Target, Archease from Pseudomonadota: MADIGVRGFGSTPEEAFAQTAVAMTAVICNPNHVDPREKMTIEVEREDGDSLEDLLVDFLNAVIYEMAVRGMLFSRFQVTIDDHRLKADCWGEPVDRQKHQPAVEVKGATYTELKVGQTEDGQWMAQCILDV

Starting binder, 88 residues: NPYAENGIYLRAELEDGKGKKKEFELELSGGEIPVFRELLRAAQEPEIDEEEVQRFVNELATSEKSLDVLKSLVDKIKTIREARAAAQ

A model of the two together, with the target as the first chain:
């Protein structure tokens, strides 16, 4: 059984989260073909005891939900995390089947191989397996 | 380069000739990602069975030329789909 995973890197956890979301779009279509012309904002509540890993899965699933209900793809993300929430500005556009030629639908982000942490160089990395 | 700060990887379990299970991971290069999307697009046919998936994974795990393997599999799946369409 083959699984599809995504990972993102950055100097902060927020940047790593954003890059993981770009990788998720890349499973669907070429992100360079998704114009960042419409902005929307996602908020994910952070409960006591929630890890950065919990936030990653909730963030990616919120993006997946918005792609599905709005019929949109997103190619740029700006993430802010504090003690109470994750907030993400997402930029993209409505799906155009000829322009984007989506390969698959992402059904969800999973807890499989879920990791948020720092590499030996101090760079942040975020990853998980997607349900495709 | 849209993948300088991110990536897509494949994870699979392989069974060697002795029945032992090994994990395989392949991080896709920037050039491999578009071909992989073509494979995903082509592989939405339900006719691809578990044995074919296992052969695909095994070929990727053992090849030094993963891009060529991906292209070959895309061509194989497209040929199967074209043959089915012609038979309808």
């Amino acid at each position: 059984m083959a699984d599809i995973g995504v990972r993102g890197f950055g100097s902060t956890p927020e940047e790593a989260f954003a890059q993981t979301a770009v990788a998720m779009t890349a499973v669907i279509c070429n992100p360079n073909h998704v114009d960042p012309r419409e902005k929307m904002t996602i908020e994910v509540e952070r409960e006591d005891g929630d890890s950065l890993e919990d936030l990653l899965v909730d963030f990616l699933n919120a993006v997946i939900y918005e792609m599905a209900v709005r019929g949109m793809l997103f190619s740029r993300f700006q993430v802010t995390i504090d003690d109470h929430r994750l907030k993400a500005d997402c930029w993209g556009e409505p799906v155009d089947r000829q322009k984007h030629q989506p390969a698959v639908e992402v059904k969800g982000a999973t807890y499989t191989e879920l990791k948020v942490g720092q590499t030996e160089d101090g760079q942040w990395m975020a990853q998980c397996i997607l349900d495709v | 380069n849209p993948y300088a700060e991110n990536g897509i990887y494949l994870r699979a379990e392989l069974e060697d000739g002795k029945g032992k299970k090994k994990e395989f991971e392949l991080e896709l290069s920037g050039g491999e990602i578009p071909v992989f999307r073509e494979l995903l697009r082509a592989a939405q046919e339900p006719e691809i069975d578990e044995e074919e998936v296992q052969r695909f994974v095994n070929e990727l795990a053992t090849s030094e030329k993963s891009l060529d393997v991906l292209k070959s599999l895309v061509d194989k799946i497209k040929t199967i789909r074209e043959a089915r369409a012609a038979a309808q």

The site comprised the target's N-terminal strand, a helix containing Gln19 to Val27, and the loop around Ala103. The binder's first strand paired with the target strand through backbone hydrogen bonds, while its first helix lay against target Ile4 and the loop. All structures and effects on binding described here were computed, and none has been tested experimentally. Each step altered the binder and was compared with the baseline, the best design up to that point.

## Step 1: Glu5Asp

Glu5, in the binder's opening loop, made a backbone hydrogen bond with target Phe9 and rested against target Gln19. Versus the baseline, Glu5Asp was predicted to bind about equally well. The shorter aspartate kept both interactions, suggesting that side-chain length mattered little here. Glu5 was retained.

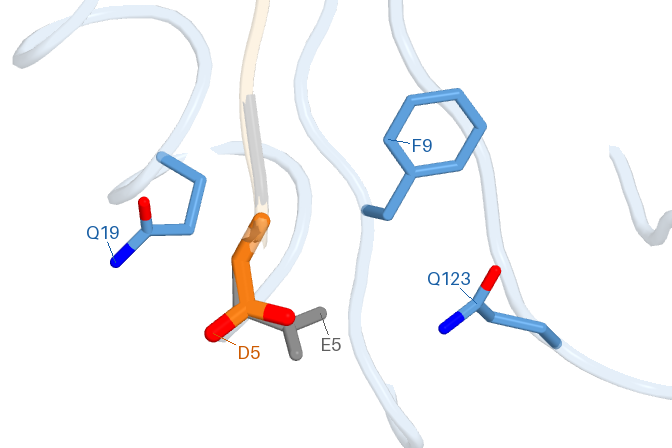
Glu5Asp near target Phe9, Gln19 and Gln123, with the old side chain gray, the new one orange and target residues blue. Each close-up shows one of several predicted models, with close polar atoms joined by dashes; the description keeps to bonds found in a majority of the models.

## Step 2: Ile8Leu + Arg11Lys + Arg41Tyr + Gln44Phe

On the first strand, Ile8 lay against target Ala26 and Val27, and Arg11 formed salt bridges with target Asp3 and Glu113. On the first helix, Arg41 and Gln44 hydrogen-bonded to the backbone of target Gln101 and Ala103, respectively. Carrying these mutations, the modeled complex appeared far less stable than the baseline. No reliable binding arrangement emerged. Aromatic rings may have been poor substitutes for flexible polar groups at the loop, but no mutation could be blamed individually.

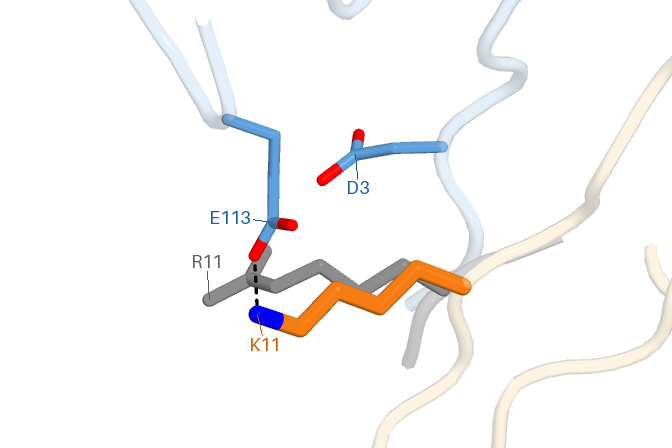
Arg11Lys beside target Asp3 and Glu113.

## Step 3: Glu5Pro + Glu13Lys + Ser72Ala

Glu5 contacted target Phe9 and Gln19, Glu13 on the first strand grazed target Met1, and Ser72 on the third helix had no consistent partner. The combination was predicted to be favorable for binding and became the baseline.

Lys13 made a backbone hydrogen bond with target Met1, and Ala72 brushed target Ala2. Binder Leu10 and Leu73 met target Ile4, and Lys76 bonded to the backbone of target Ala2. Pro5 had no persistent contact, and binder Tyr3 and Asn6 lost their packing against the target helix. A closer fit at the target's N-terminus probably outweighed these losses.

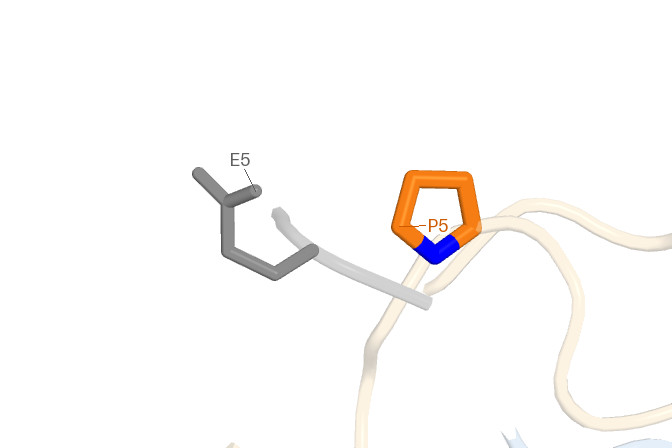
Glu5Pro, with the old binder laid onto the new pose and no target residue near enough to draw.

## Step 4: Asn6Asp

Asn6, on the first strand, now only skimmed target Arg7. The Asn6Asp change was predicted to hurt binding severely. Asp6 found no stable partner, binder Leu73 left target Ile4, and binder Lys76 lost a salt bridge to target Asp3. A negative charge may have been unwelcome near the largely nonpolar face of the target helix, although the distant losses had no clear explanation.

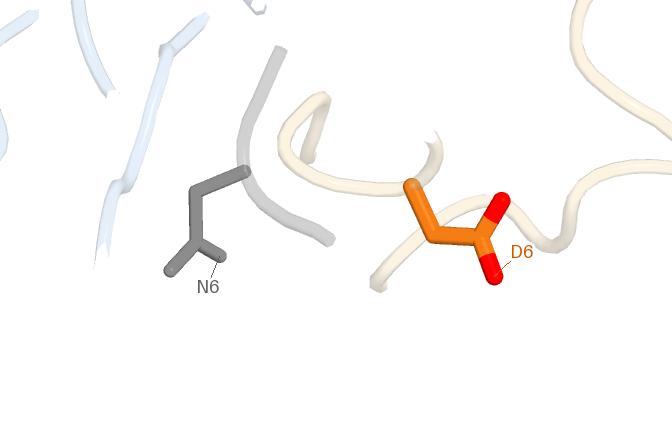
Asn6Asp, with the old binder overlaid on the new pose and no target residue within drawing range.

## Step 5: Leu10His + Arg37Thr + Leu40Trp

Leu10 and the first helix's Leu40 both touched target Ile4, with Leu40 also reaching target Val104. Arg37 bonded to the backbone of target Ala26 and lay along target Val27, Cys29, Asn30 and Ala103. Upon these mutations, the complex was predicted to form much less readily, and its geometry was uncertain. Polar histidine and bulky tryptophan plausibly disturbed the hydrophobic cluster around target Ile4, while threonine lacked arginine's reach.

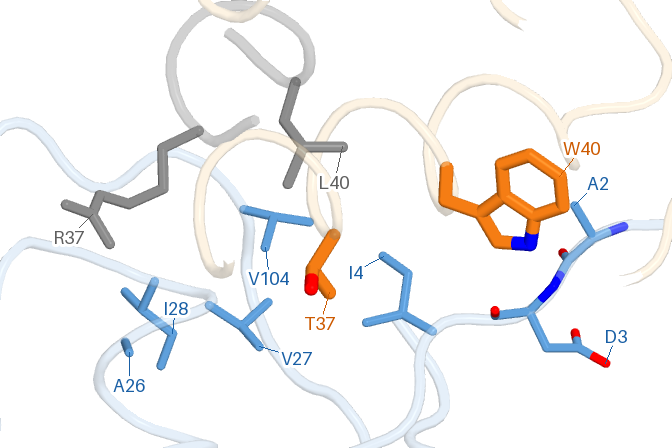
Arg37Thr and Leu40Trp laid onto the earlier pose, near target Ile4, Ala26, Val27 and Val104.

## Step 6: Asn6Val + Gly7Leu + Tyr9Asp + Arg37Glu

Asn6 grazed target Arg7, and Gly7 paired with that residue's backbone. Tyr9 paired with target Gly5, covered target Val6, Arg7, Gln127 and Ile129, and hydrogen-bonded to target Glu113. Arg37 bridged the target's helix and loop. With this set, predicted binding got much worse, and the binder could not be placed with confidence. Likely contributors were crowding at position 7, the loss of a broad ring at 9 and charge reversal at 37.

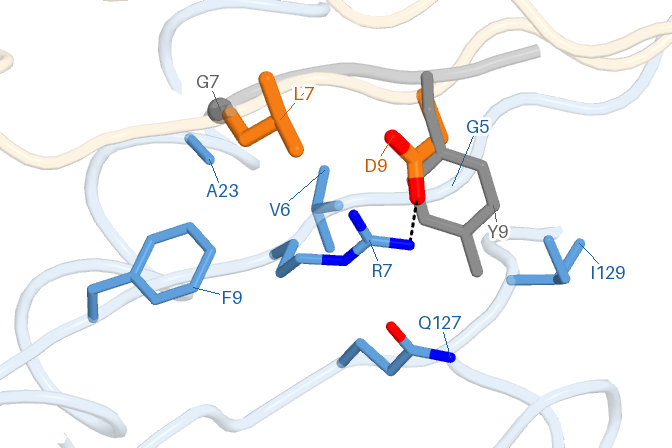
Tyr9Asp and Gly7Leu among target Gly5, Val6, Arg7, Ala23, Gln127 and Ile129.

## Step 7: Leu73Ile

Leu73, on the third helix, sat against target Ala2 and Ile4. Versus the baseline, Leu73Ile was predicted to bind far worse. Ile73 merely brushed target Ala2, and the salt bridge from binder Lys76 to target Asp3 disappeared. Isoleucine is as large as leucine but branches closer to the backbone, so shape probably mattered as much as hydrophobicity.

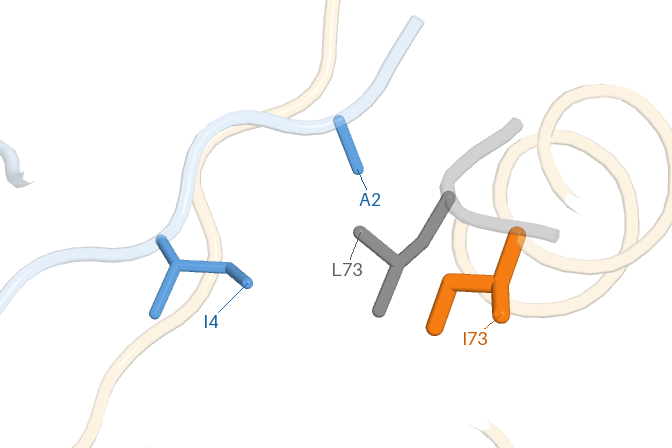
Leu73Ile beside target Ala2 and Ile4.

## Step 8: Tyr3Met + Ala12Leu + Phe36Val + Leu40Val

Tyr3, in the opening loop, had no regular contact, and Ala12 on the first strand touched target Ala2. Phe36 and Leu40 met target Ile4 from the first helix, and Leu40 also met target Val104. Carrying these mutations, the modeled complex appeared much less stable.

Met3 stayed unengaged, Leu12 still touched target Ala2, and both valines reached target Ile4, though Val40 exchanged target Val104 for Val132. Binder Pro5 and Asn6 gained contact with target Gln19, but Leu10 lost target Ile4 and Arg41 lost its hydrogen bond. The smaller valines may have underfilled the hydrophobic cluster.

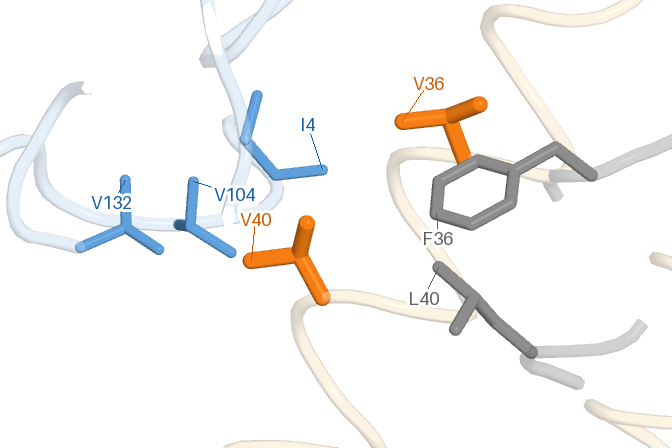
Leu40Val and Phe36Val near target Ile4, Val104 and Val132, with the old binder laid onto the new pose.

## Step 9: Arg11Lys + Glu25Asp + Phe36Tyr + Arg41Glu

Arg11 formed a salt bridge with target Glu113, as did the second strand's Glu25 with target Arg7. Phe36 touched target Ile4, and Arg41 engaged target Gln101 and Ala103. The combination was predicted to be strongly unfavorable for binding.

Lys11, Asp25 and Tyr36 preserved their predecessors' contacts, but Glu41 disengaged and binder Gln44 lost its bond to target Ala103. Glutamate cannot donate a hydrogen bond to a backbone carbonyl, making Arg41Glu a plausible but unproven cause.

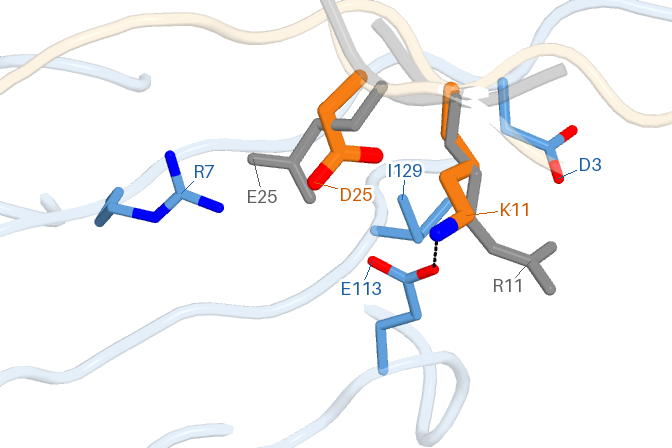
Arg11Lys and Glu25Asp near target Asp3, Arg7, Glu113 and Ile129.

## Step 10: Glu25Leu

Glu25 paired with target Arg7 but also lay near the like charge of target Glu113. The Glu25Leu change was predicted to hurt binding greatly. Leu25 made no lasting contact, and binder Leu10 and Lys13 lost their hold on target Ile4 and Met1. The salt bridge was apparently worth more than relief from the repulsion.

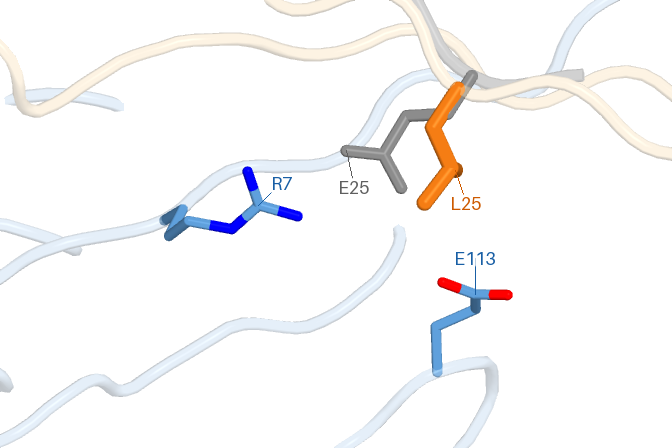
Glu25Leu near target Arg7 and Glu113.

## Step 11: Leu10Arg + Phe36Tyr + Ala72Thr + Lys76Gln

Leu10 and Phe36 flanked target Ile4. On the third helix, Ala72 grazed target Ala2, while Lys76 bonded to that residue's backbone and paired with target Asp3. Upon these mutations, the complex was predicted to form far less readily, with no dependable placement of the binder. Burying arginine beside target Ile4 was probably costly, and neutral Gln76 could not form a salt bridge.

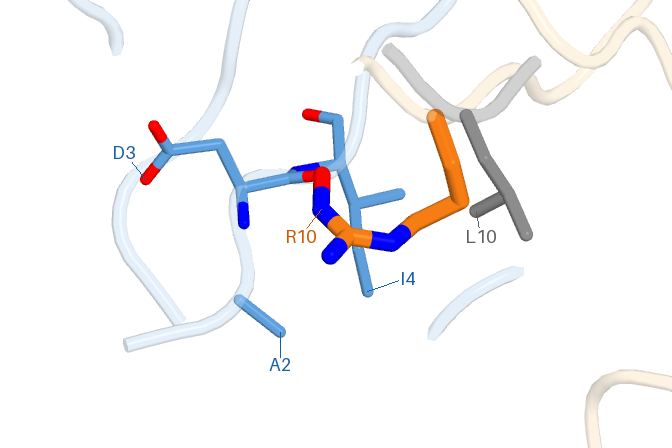
Leu10Arg beside target Ala2, Asp3 and Ile4.

## Step 12: Ile8Glu + Arg11Lys + Gln44Val + Ala72Pro

Ile8 covered target Ala26 and Val27, Arg11 engaged target Asp3 and Glu113, Gln44 bonded to target Ala103, and Ala72 skimmed target Ala2. Here, predicted binding got much worse, and the model gave no trustworthy complex. Possible causes included a charge against a nonpolar patch at position 8, a lost hydrogen bond at 44 and a helix-distorting proline at 72.

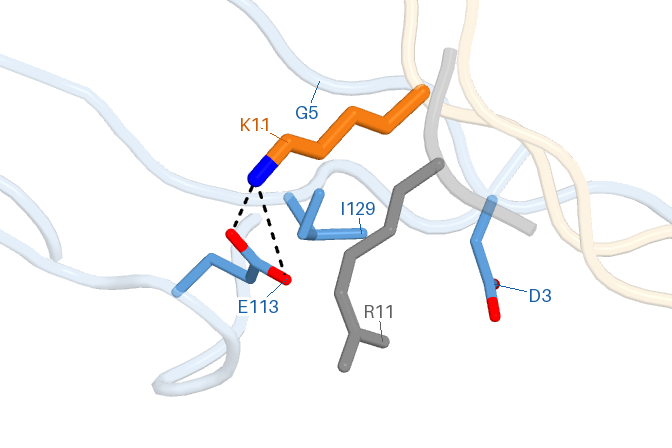
Arg11Lys near target Asp3, Gly5, Glu113 and Ile129.

## Step 13: Arg11Gln + Arg37Pro + Lys76Glu

Arg11 and Lys76 formed salt bridges with target Glu113 and Asp3, respectively, and Arg37 stretched from target Ala26 to Ala103. Versus the baseline, this variant was predicted to bind far worse. Gln11 made only glancing contacts, Pro37 touched just target Ala26 and Cys29, and Glu76 disengaged. Removing positive charge opposite an acidic surface probably contributed, as did losing the hydrogen bond from Arg37.

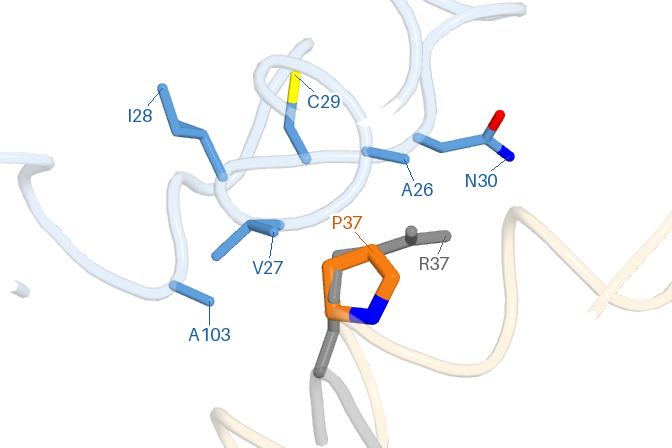
Arg37Pro near target Ala26, Val27, Cys29, Asn30 and Ala103.

## Step 14: Tyr9Phe

Tyr9 lay across target Gly5, Val6, Arg7, Gln127 and Ile129, and hydrogen-bonded to target Glu113. Carrying Tyr9Phe, the modeled complex appeared more stable, and the variant became the baseline.

Phe9 kept the ring contacts and backbone pairing, giving up only the bond to target Glu113, while binder Ile80 gained contact with target Val132. The ring evidently supplied the useful interactions, and the hydroxyl may not have repaid the cost of shedding its water.

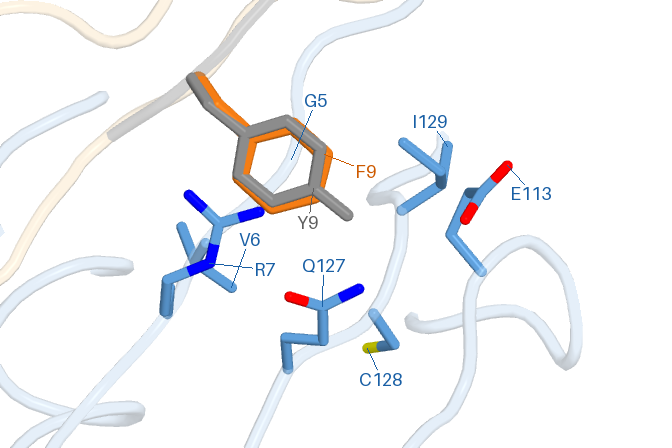
Tyr9Phe among target Gly5, Val6, Arg7, Glu113, Gln127 and Ile129.

## Step 15: Gln54Glu

Gln54, on the second helix, had no consistent target partner. Gln54Glu was predicted to be strongly unfavorable for binding. Glu54 was likewise unengaged, and binder Ile80 lost target Val132. The contacts did not explain so large an effect.

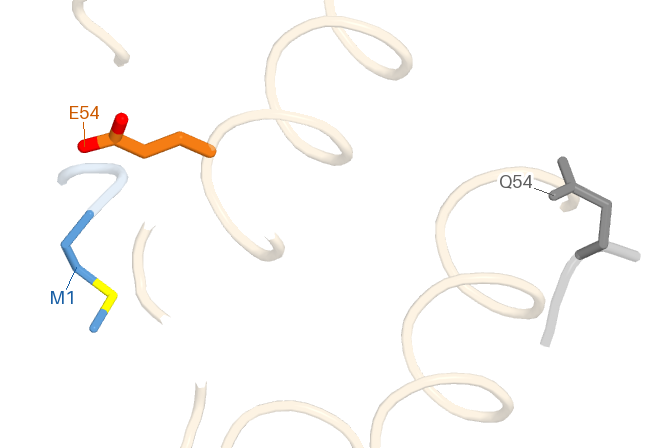
Gln54Glu and target Met1, with the old binder laid onto the new pose.

## Step 16: Ala4Asn + Asn6Tyr + Lys22Arg + Glu64Pro

Asn6 lightly touched target Arg7, Gln19 and Ala23. Ala4 in the opening loop, Lys22 on the second strand and Glu64 on the third helix had no regular contacts. The change was predicted to help binding, and all four mutations entered the baseline.

Tyr6 spread over target Gln19, Val22, Ala23 and Ala26, and Asn4 grazed target Phe9. Binder Pro5 now made a backbone hydrogen bond with target Phe9 and met target Gln19, while Arg22 and Pro64 stayed out of contact. A broad ring covering small nonpolar residues was the likeliest source of the gain, though Asn6Tyr was never tried alone.

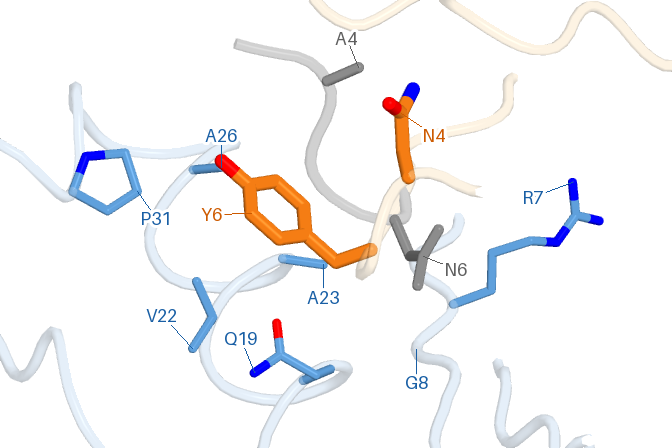
Asn6Tyr and Ala4Asn near target Arg7, Gln19, Val22, Ala23 and Ala26.

## Step 17: Ala12Pro

Ala12 rested against target Ala2 toward the end of the paired strands. Upon Ala12Pro, the complex was predicted to form much less readily. Pro12 only brushed target Met1 and Ala2, and binder Leu40, Leu73 and Lys76 lost contacts with target Ala103, Ile4 and Ala2, respectively. Proline lacks an amide hydrogen and restricts the backbone, so it probably distorted the strand.

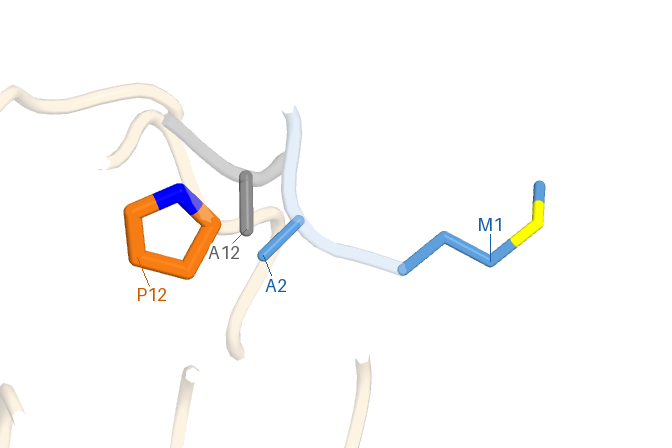
Ala12Pro beside target Met1 and Ala2.

## Step 18: Lys21Met

Lys21, on the second strand, had no persistent contact with the target. With Lys21Met, predicted binding stayed about where it was. Met21 was equally uninvolved, as expected outside the interface, and Lys21 was retained.

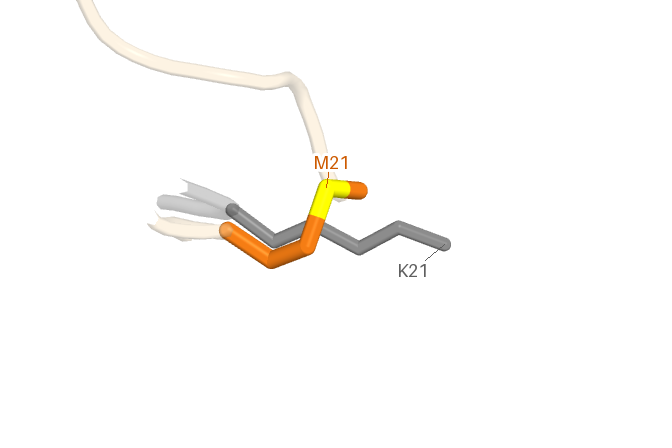
Lys21Met, with no target residue close enough to draw.

## Step 19: Tyr3His + Ile8Leu + Glu25Gln + Leu73Met

Tyr3 had no regular partner, Ile8 covered target Ala26 and Val27, Glu25 paired with target Arg7, and Leu73 touched target Ile4. Versus the baseline, this variant was predicted to bind far worse.

His3 remained unengaged, Leu8 shifted to target Ala23 and Val27, and Gln25 traded the salt bridge for a hydrogen bond to target Glu113. Met73 and binder Leu10 both lost target Ile4, although Leu40 gained it. The losses at 25 and 73 echoed steps 10 and 7 and may explain the decline.

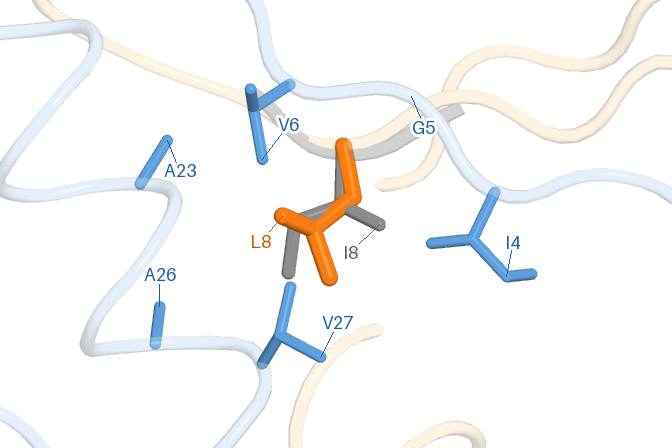
Ile8Leu near target Ile4, Val6, Ala23, Ala26 and Val27.

## The resulting design

The best design came from step 16 and carried Ala4Asn + Glu5Pro + Asn6Tyr + Tyr9Phe + Glu13Lys + Lys22Arg + Glu64Pro + Ser72Ala. It was predicted to bind far better than the starting binder, with a confidently modeled interface.

Final sequence: NPYNPYGIFLRAKLEDGKGKKREFELELSGGEIPVFRELLRAAQEPEIDEEEVQRFVNELATSPKSLDVLKALVDKIKTIREARAAAQ

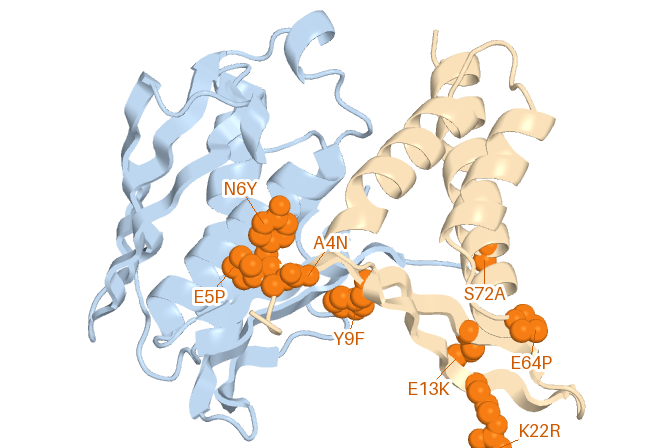
The whole final complex, with the target pale blue, the binder pale orange and side chains differing from the start as orange spheres.

The predictions favored a binder strand paired with the target's N-terminal strand through Gly7, Phe9 and Arg11. Position 9 preferred phenylalanine to tyrosine, while Tyr6 and Ile8 supplied an aromatic ring and a nonpolar side chain against the target helix. Binder Leu10, Phe36 and Leu73 enclosed target Ile4, with Leu40 against the neighboring loop.

Around this core, the models favored positive residues at 11 and 76 opposite target Glu113 and Asp3, and acidic residues at 25 and 27 opposite target Arg7. Long hydrogen-bond donors at 37, 41 and 44 reached the target backbone. Many of these preferences rested on retained contacts or grouped mutations and were therefore tentative.

The clearest things to avoid, each predicted to be costly on its own, were aspartate at 6, proline at 12, leucine at 25, isoleucine at 73 and, for unexplained reasons, glutamate at 54.